The target is a type II toxin-antitoxin system RelE/ParE family toxin from Photorhabdus.

Target sequence: MSSVIVTPAATRDINRLIDFLYQRDTVAAKSALSIISKHIQALESNVLSGRPTEIYPLFELIIPFGGTGYILLYRELPGSNTRYILAIRHQREINYKH

Starting nanobody, numbered sequentially: QVQLQESGGGLVQAGGSLRLSCKASGITFSDSMTTWYRQAPGKERELVALITTRGHAVTVDSVKGRFTISRDNVQNTVYLEMNNLKPEDTAVYYCNAQSSSSGPSYWGQGTQVTVSS

In silico complex, binder last:
């Protein structure tokens, strides 16, 4: 059975994303937590897999939410049963960093 | 050293209530984000509730309206209040905490919750 480890950096990302959304819409914040949790579970059960990035062995999984969504970055080495969630970002955050 | 100690688990009938506690030493919950996870037999660990550093409490849809996460900064303790418990809530419940600054997260040993029909 594969496993998923949510790294400290990814946990801080969840905290930041939920705080931001909670201040604007508490219902949306609860929905966002649920959809993020479901996608993490889907990675753990191999129901979903992310797309490879340009940087081996990094993958990203799109988490749709409303009109945009989140991007989950994870690492998985061949032969490993563990996926390490490294970051979770809102799509707007990625655009701003360019 | 950082230690997290969960307590309050046990055997309860369906429809009943439990309050789990996570008491910390070596880390301050008022400066931390805290998450409750659970792991049922044969299943992967799943997030059920989160309280952010700023004190915003959220739960996942599966426990919405039944579970409440809260924090007591004076006692340095985070709670998970569980109401209207169902057999599918049977799991080991784990507390996870992380300081708002950088650094690792910390796990408690877990507390067993068993809900009988």
């Amino acid at each position: 059975m594969s496993s998923v480890i949510v790294t400290p950096a990814a946990t801080r990302d969840i905290n930041r994303l939920i705080d931001f959304l909670y201040q604007r819409d508490t219902v949306a914040a609860k929905s966002a937590l649920s959809i993020i949790s479901k996608h993490i579970q889907a990675l753990e059960s191999n129901v979903l897999s992310g797309r490879p990035t340009e940087i081996y062995p990094l993958f990203e999984l799109i988490i749709p939410f409303g009109g945009t969504g989140y991007i989950l970055l994870y690492r998985e080495l061949p032969g490993s049963n563990t996926r390490y969630i490294l970051a979770i970002r809102h799509q707007r955050e990625i655009n701003y960093k360019h | 050293q950082v230690q997290l100690q969960e307590s309050g688990g046990g055997l309860v009938q369906a429809g009943g209530s439990l309050r789990l506690s996570c008491k910390a030493s070596g880390i301050t919950f008022s400066d931390s984000m805290t998450t409750w996870y659970r792991q049922a037999p044969g299943k992967e660990r799943e997030l059920v509730a989160l309280i952010t550093t700023r004190g915003h409490a959220v739960t996942v849809d599966s426990v919405k309206g039944r579970f409440t996460i809260s924090r007591d900064n004076v006692q340095n303790t985070v709670y998970l209040e569980m109401n209207n418990l169902k057999p599918e809530d049977t799991a080991v419940y784990y507390c996870n905490a992380q300081s708002s600054s950088s650094g690792p997260s910390y796990w408690g040993q877990g507390t067993q919750v068993t809900v009988s029909s």

Every structure and binding outcome here is computed, and none has been measured.

## Round 1: L50N

For the L50N variant, predicted binding deteriorates sharply. Binder L50, in CDR2, only grazes target I14 and L33, yet with asparagine no reliable pose emerges. A small polar amide may be costly to bury against this nonpolar patch. The starting design remains the baseline.

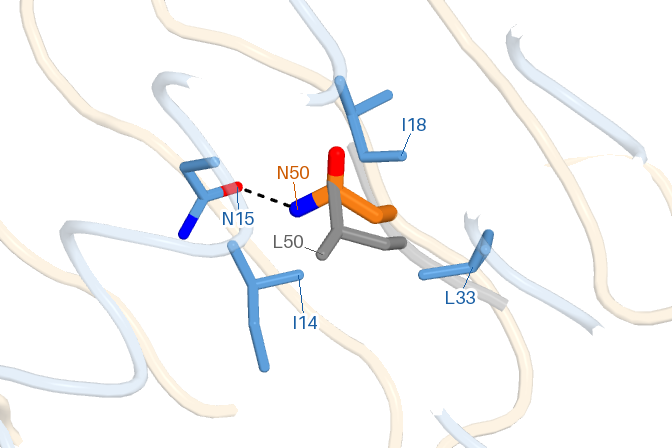
L50N beside target I14, N15, I18 and L33, with the old side chain gray, the new one orange and target residues blue. In every panel, a dashed line is a polar contact in that particular model; only those that persist from model to model count as bonds in the text.

## Round 2: S105D

The S105D variant is predicted to bind about as strongly as the baseline. The CDR3 serine brushes target P8, and aspartate packs against it. Proline offers the carboxylate no charged partner, which may be why closer contact earns nothing. The baseline keeps serine.

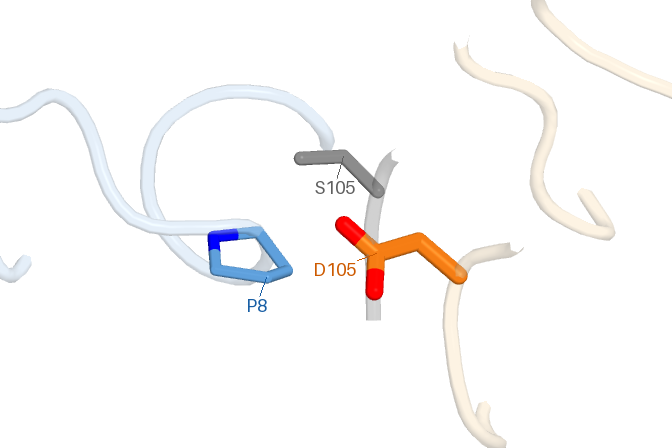
S105D beside target P8.

## Round 3: P104Y

With P104Y, affinity will probably decrease steeply. Binder P104, in CDR3, makes only glancing contact with target P8, and the tyrosine variant has no dependable pose. So faint a contact does not explain the loss, though a change in loop shape might. Proline stays.

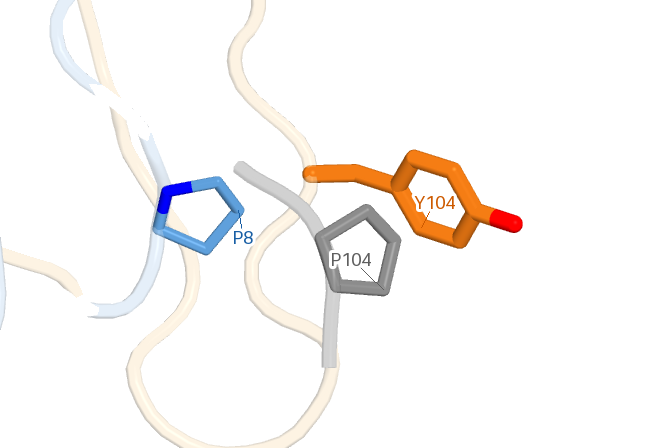
P104Y beside target P8.

## Round 4: R54G

If R54G is applied, binding is expected to stay flat. The CDR2 arginine packs against target D19, whereas glycine hydrogen-bonds to that residue through the backbone. The long, charged side chain appears dispensable here, but the baseline retains it.

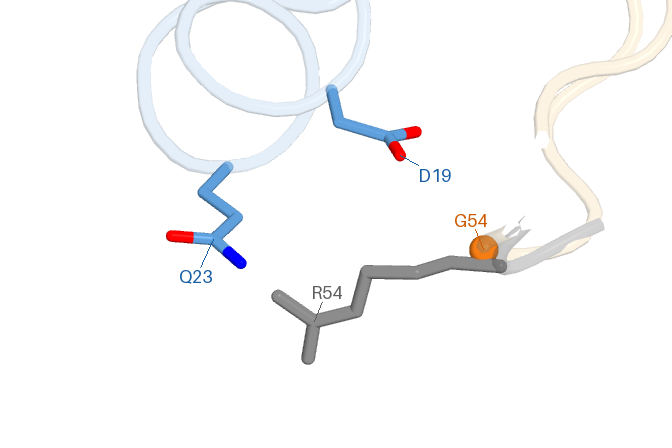
R54G beside target D19 and Q23.

## Round 5: Q98V

The Q98V substitution greatly enhances predicted affinity. Binder Q98, in CDR3, packs on target P8 and hydrogen-bonds to its backbone. Valine gives up that bond but packs against target P8, T11 and R12. Binder S99 gains a backbone hydrogen bond to target R12, while binder M33 trades target R12 for I14.

A compact, branched hydrocarbon plausibly fits the nonpolar parts of this helical surface better than a flexible amide does. Q98V enters the baseline.

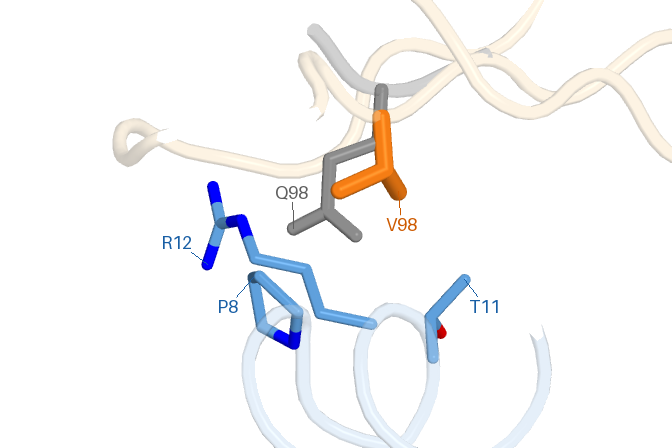
Q98V beside target P8, T11 and R12.

## Round 6: L50V

For the L50V variant, binding probably persists unchanged. Leucine and valine both pack on target L33, so the shorter hydrocarbon seems to do the same job. A like-charge approach between binder E44 and target E44 disappears without evident benefit. Leucine is retained.

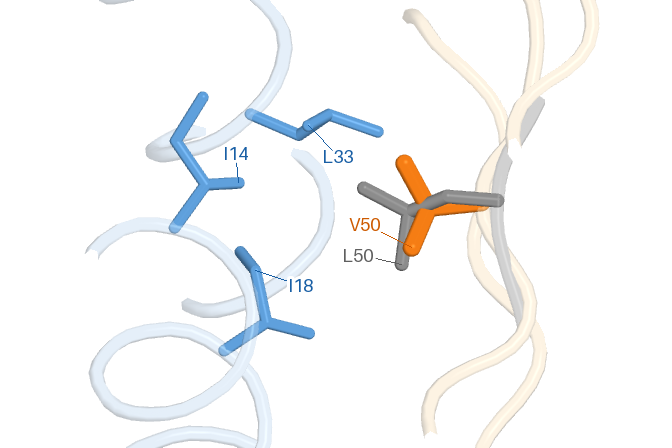
L50V beside target I14, I18 and L33.

## Round 7: T53Q

The T53Q variant is predicted to bind about as strongly as the baseline. Binder T53, in CDR2, hydrogen-bonds to target N15 through both backbone and side chain. Glutamine keeps only the backbone bond, suggesting that the hydroxyl contributes little. The substitution is not adopted.

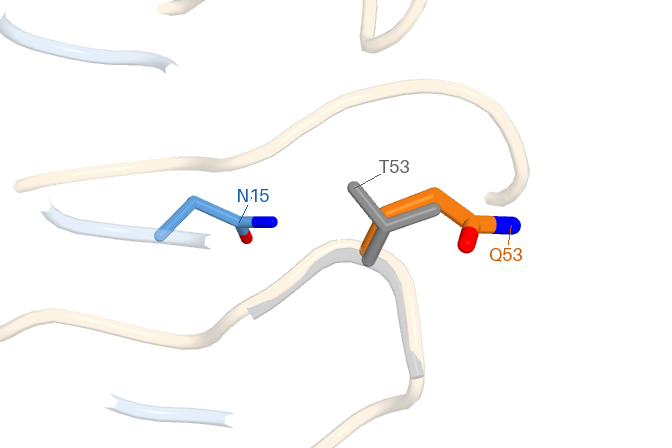
T53Q beside target N15.

## Round 8: L50H+V58P+P104M

With L50H+V58P+P104M, affinity will probably stay put. Binder H50 extends beyond leucine's contact with target L33 to reach I14, N15 and I18. In CDR2, binder P58 keeps valine's packing on target Y22 and L33 but exchanges K30 for I18. Binder M104 makes no lasting target contact, and the hydrogen bond from binder E46 to target Q41 is lost.

Gains and losses may cancel, but the individual effects cannot be separated. The baseline is unchanged.

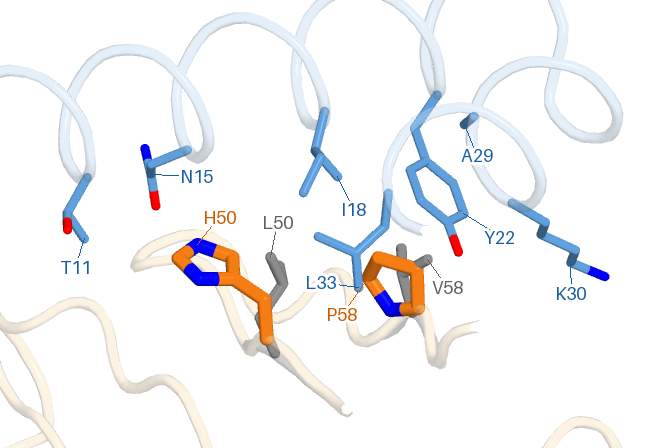
V58P and L50H beside target T11, N15, I18, Y22, A29, K30 and L33.

## Round 9: S102D

If S102D is applied, modelled binding stays flat. Binder S102, in CDR3, makes a backbone hydrogen bond to target R12. Aspartate hardly reaches that arginine and forms no salt bridge, but the backbone of binder S101 takes over the hydrogen bond, perhaps compensating. Serine stays.

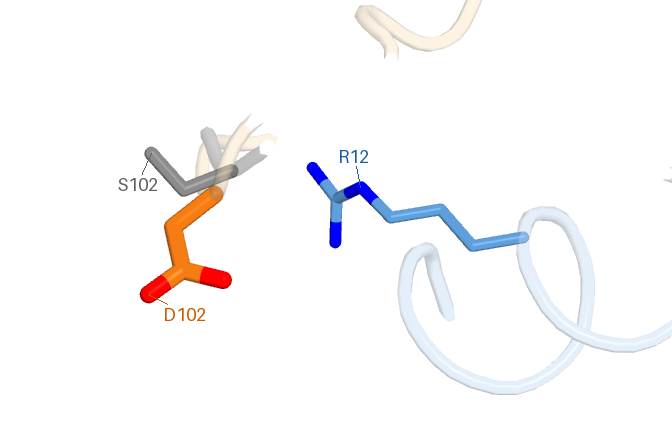
S102D beside target R12.

## Round 10: H56R

The H56R substitution reduces predicted affinity. Binder H56, in CDR2, hydrogen-bonds to target D19 and packs on Y22. Arginine packs on both and forms a salt bridge with D19, while binder S102 loses its backbone bond to target R12. The new charge pair may not repay that loss and the cost of ordering a long side chain. The baseline keeps histidine.

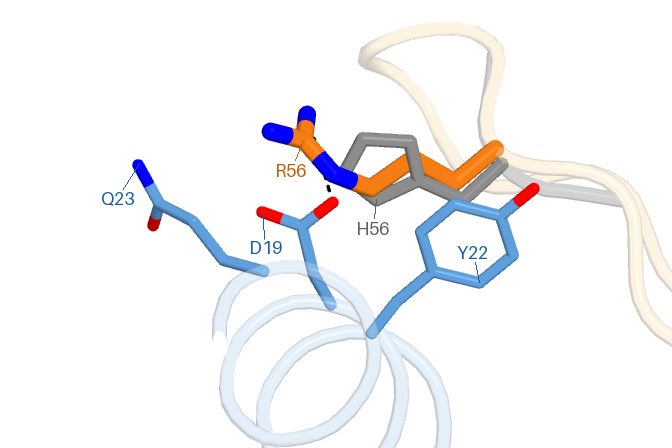
H56R beside target D19, Y22 and Q23.

## Round 11: L50F

For the L50F variant, binding probably improves. Where leucine packs only on target L33, phenylalanine also reaches T11, I14, N15 and I18. Binder M33 switches from target I14 back to R12, and binder H56 adds packing on target D19. The broad nonpolar ring likely fills space between the target's helices that leucine leaves open. L50F joins Q98V in the baseline.

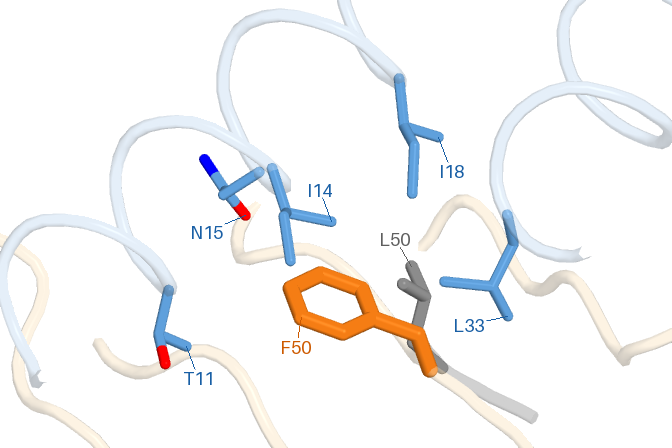
L50F beside target T11, I14, N15, I18 and L33.

## Round 12: T35P

The T35P variant is predicted to bind less strongly than the baseline. Binder T35, at the end of CDR1, skims target T11, and proline packs against it. Binder L47 and S105 also gain contacts, but binder S102 loses its backbone bond to target R12. Proline lacks a backbone NH and may disturb the local fold enough to outweigh the added packing. Threonine stays.

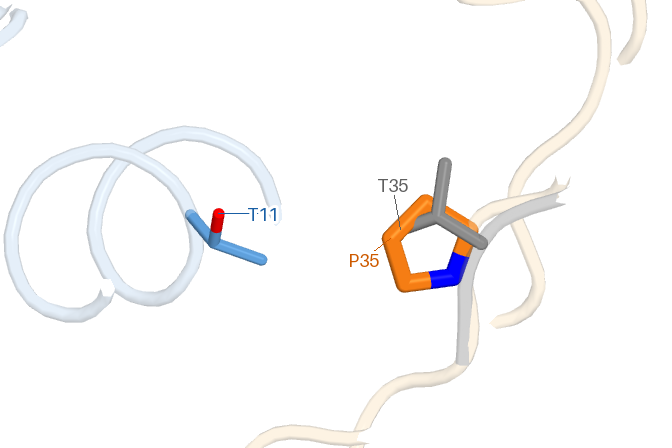
T35P beside target T11.

## Round 13: P104S

With P104S, affinity will probably decrease substantially. Serine loses proline's light touch on target P8. Binder R54 gains a salt bridge to target D19, but framework contacts with target Q41 and E44 vanish.

As in round 3, proline may matter for shaping CDR3, although methionine is tolerated alongside other changes in round 8. The baseline keeps P104.

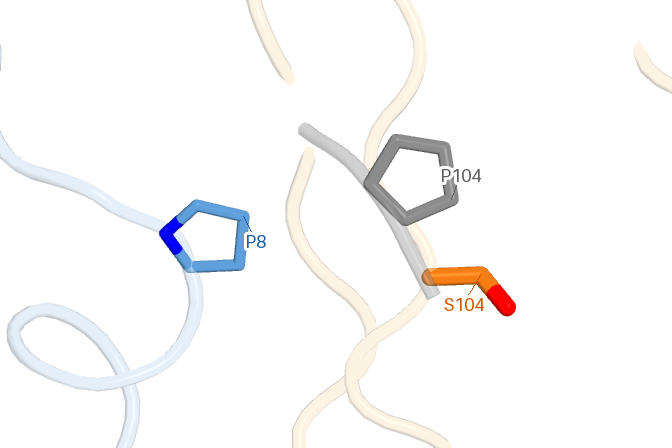
P104S beside target P8.

## Round 14: V58F

If V58F is applied, binding is expected to go down. Binder V58 packs against target I18, K30 and L33, whereas phenylalanine lies against target S37 in a shifted pose. Binder Y37 now meets target I5 and V6, and binder E44 meets target N81. The ring is probably too bulky for valine's site, and the replacement contacts do not appear to compensate. Valine stays.

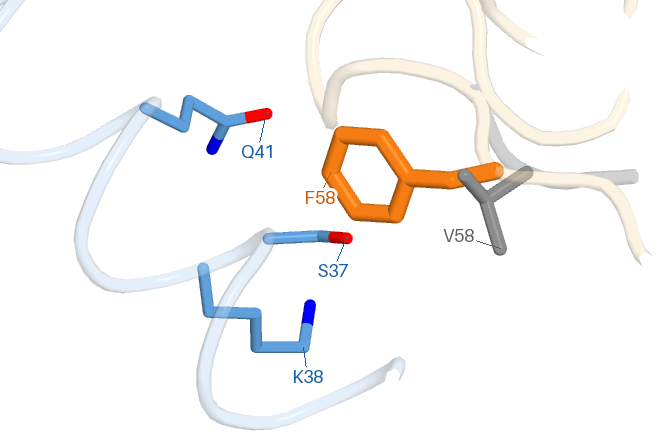
V58F beside target S37, K38 and Q41, with the old binder laid onto the new pose.

## Round 15: T35S+S102G+S105D

The T35S+S102G+S105D combination reduces predicted affinity. Binder S35 loses threonine's faint contact with target T11, binder G102 preserves the backbone bond to target R12, and binder D105 packs on target P8. The pose shifts, bringing binder Y37 to target I5 and V6 and separating binder E46 from target Q41.

S105D alone is predicted to be neutral on an earlier baseline, but the loss here cannot be assigned to any one substitution. None is carried forward.

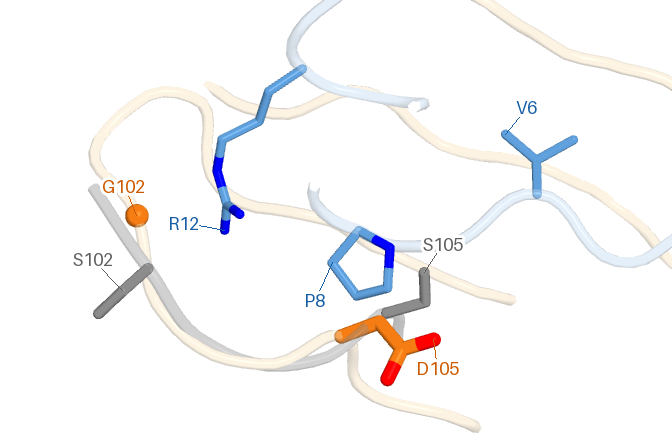
S102G and S105D beside target V6, P8 and R12.

## Round 16: F50I+H56I+S99I

For the F50I+H56I+S99I variant, binding probably improves. The pose shifts, and binder I50 keeps only target L33 from phenylalanine's broad footprint. Binder I56 gives up histidine's bond to target D19 and packs across I18, Y22, A29, K30 and L33. Binder I99 retains serine's backbone bond to target R12. In the framework, binder L47 gains a backbone bond to target E44, although binder E46 now approaches that same negative charge.

Isoleucine at 56 plausibly suits this largely nonpolar patch and takes over some of the coverage lost at 50, but no variant isolates its effect. All three substitutions enter the baseline.

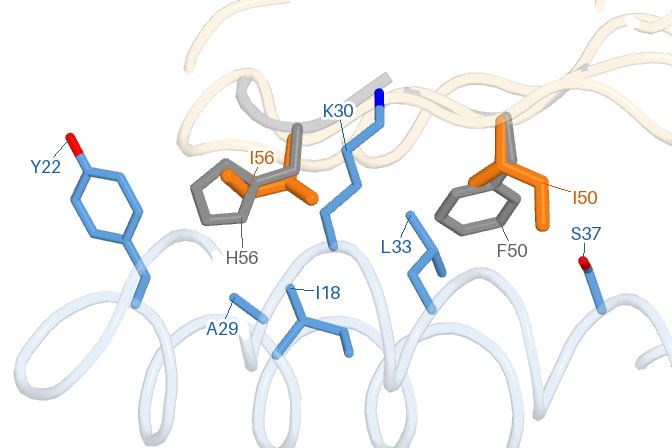
H56I and F50I beside target I18, Y22, A29, K30, L33 and S37, with the old binder laid onto the new pose.

## Round 17: R54W

The R54W variant is expected to bind less strongly than the baseline. Both side chains pack on target D19 and Y22, but tryptophan cannot keep arginine's salt bridge to D19. Since glycine is tolerated in round 4, the cost may come from placing a bulky ring beside the carboxylate, or from the bridge mattering more in this pose. Arginine stays.

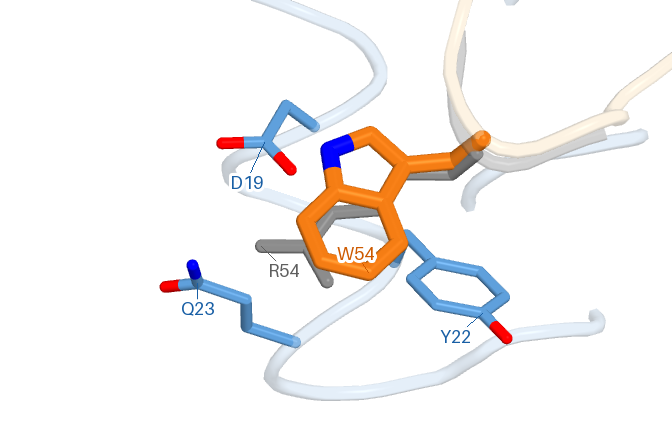
R54W beside target D19, Y22 and Q23.

## The resulting design

The best design comes from round 16 and carries L50I+H56I+Q98V+S99I relative to the start. It is predicted to bind far more strongly than the starting nanobody, with a confidently modelled interface.

Final sequence: QVQLQESGGGLVQAGGSLRLSCKASGITFSDSMTTWYRQAPGKERELVAIITTRGIAVTVDSVKGRFTISRDNVQNTVYLEMNNLKPEDTAVYYCNAVISSSGPSYWGQGTQVTVSS

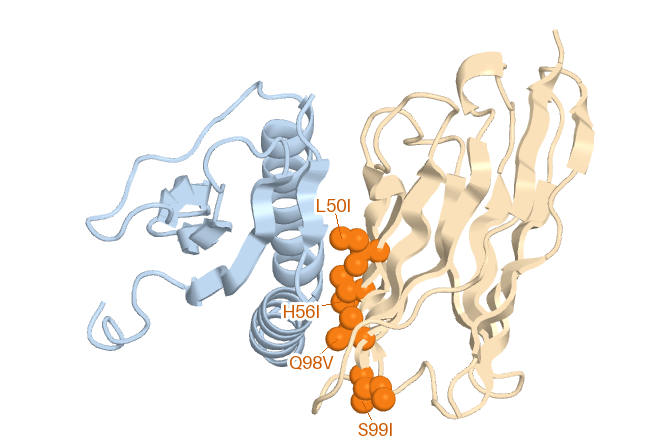
The whole final complex, with the target pale blue, the binder pale orange and side chains that differ from the start as orange spheres.

## What this target wants

The predictions favor nonpolar packing across the target's helices. Valine at binder position 98, against target P8, T11 and R12, gives the clearest single gain. Binder M33 covers target T11, I14 and N15, while binder I50, I56 and V58 converge on target L33. Position 50 does best with a hydrophobic side chain: phenylalanine with H56, or isoleucine together with I56 and I99. Position 58 appears to need a compact one.

The favored polar contacts rely largely on the binder's backbone, with positions 99, 102 and 103 bonding to target R12 and position 53 to target N15. Binder R54 pairs with target D19 in the final pose, but introducing charge at 56, 102 or 105 brings no predicted gain.

The predictions favor keeping binder P104 despite its scant contact, and avoiding tyrosine or serine there. They also argue against asparagine at 50, proline at 35, tryptophan at 54, arginine at 56 and phenylalanine at 58.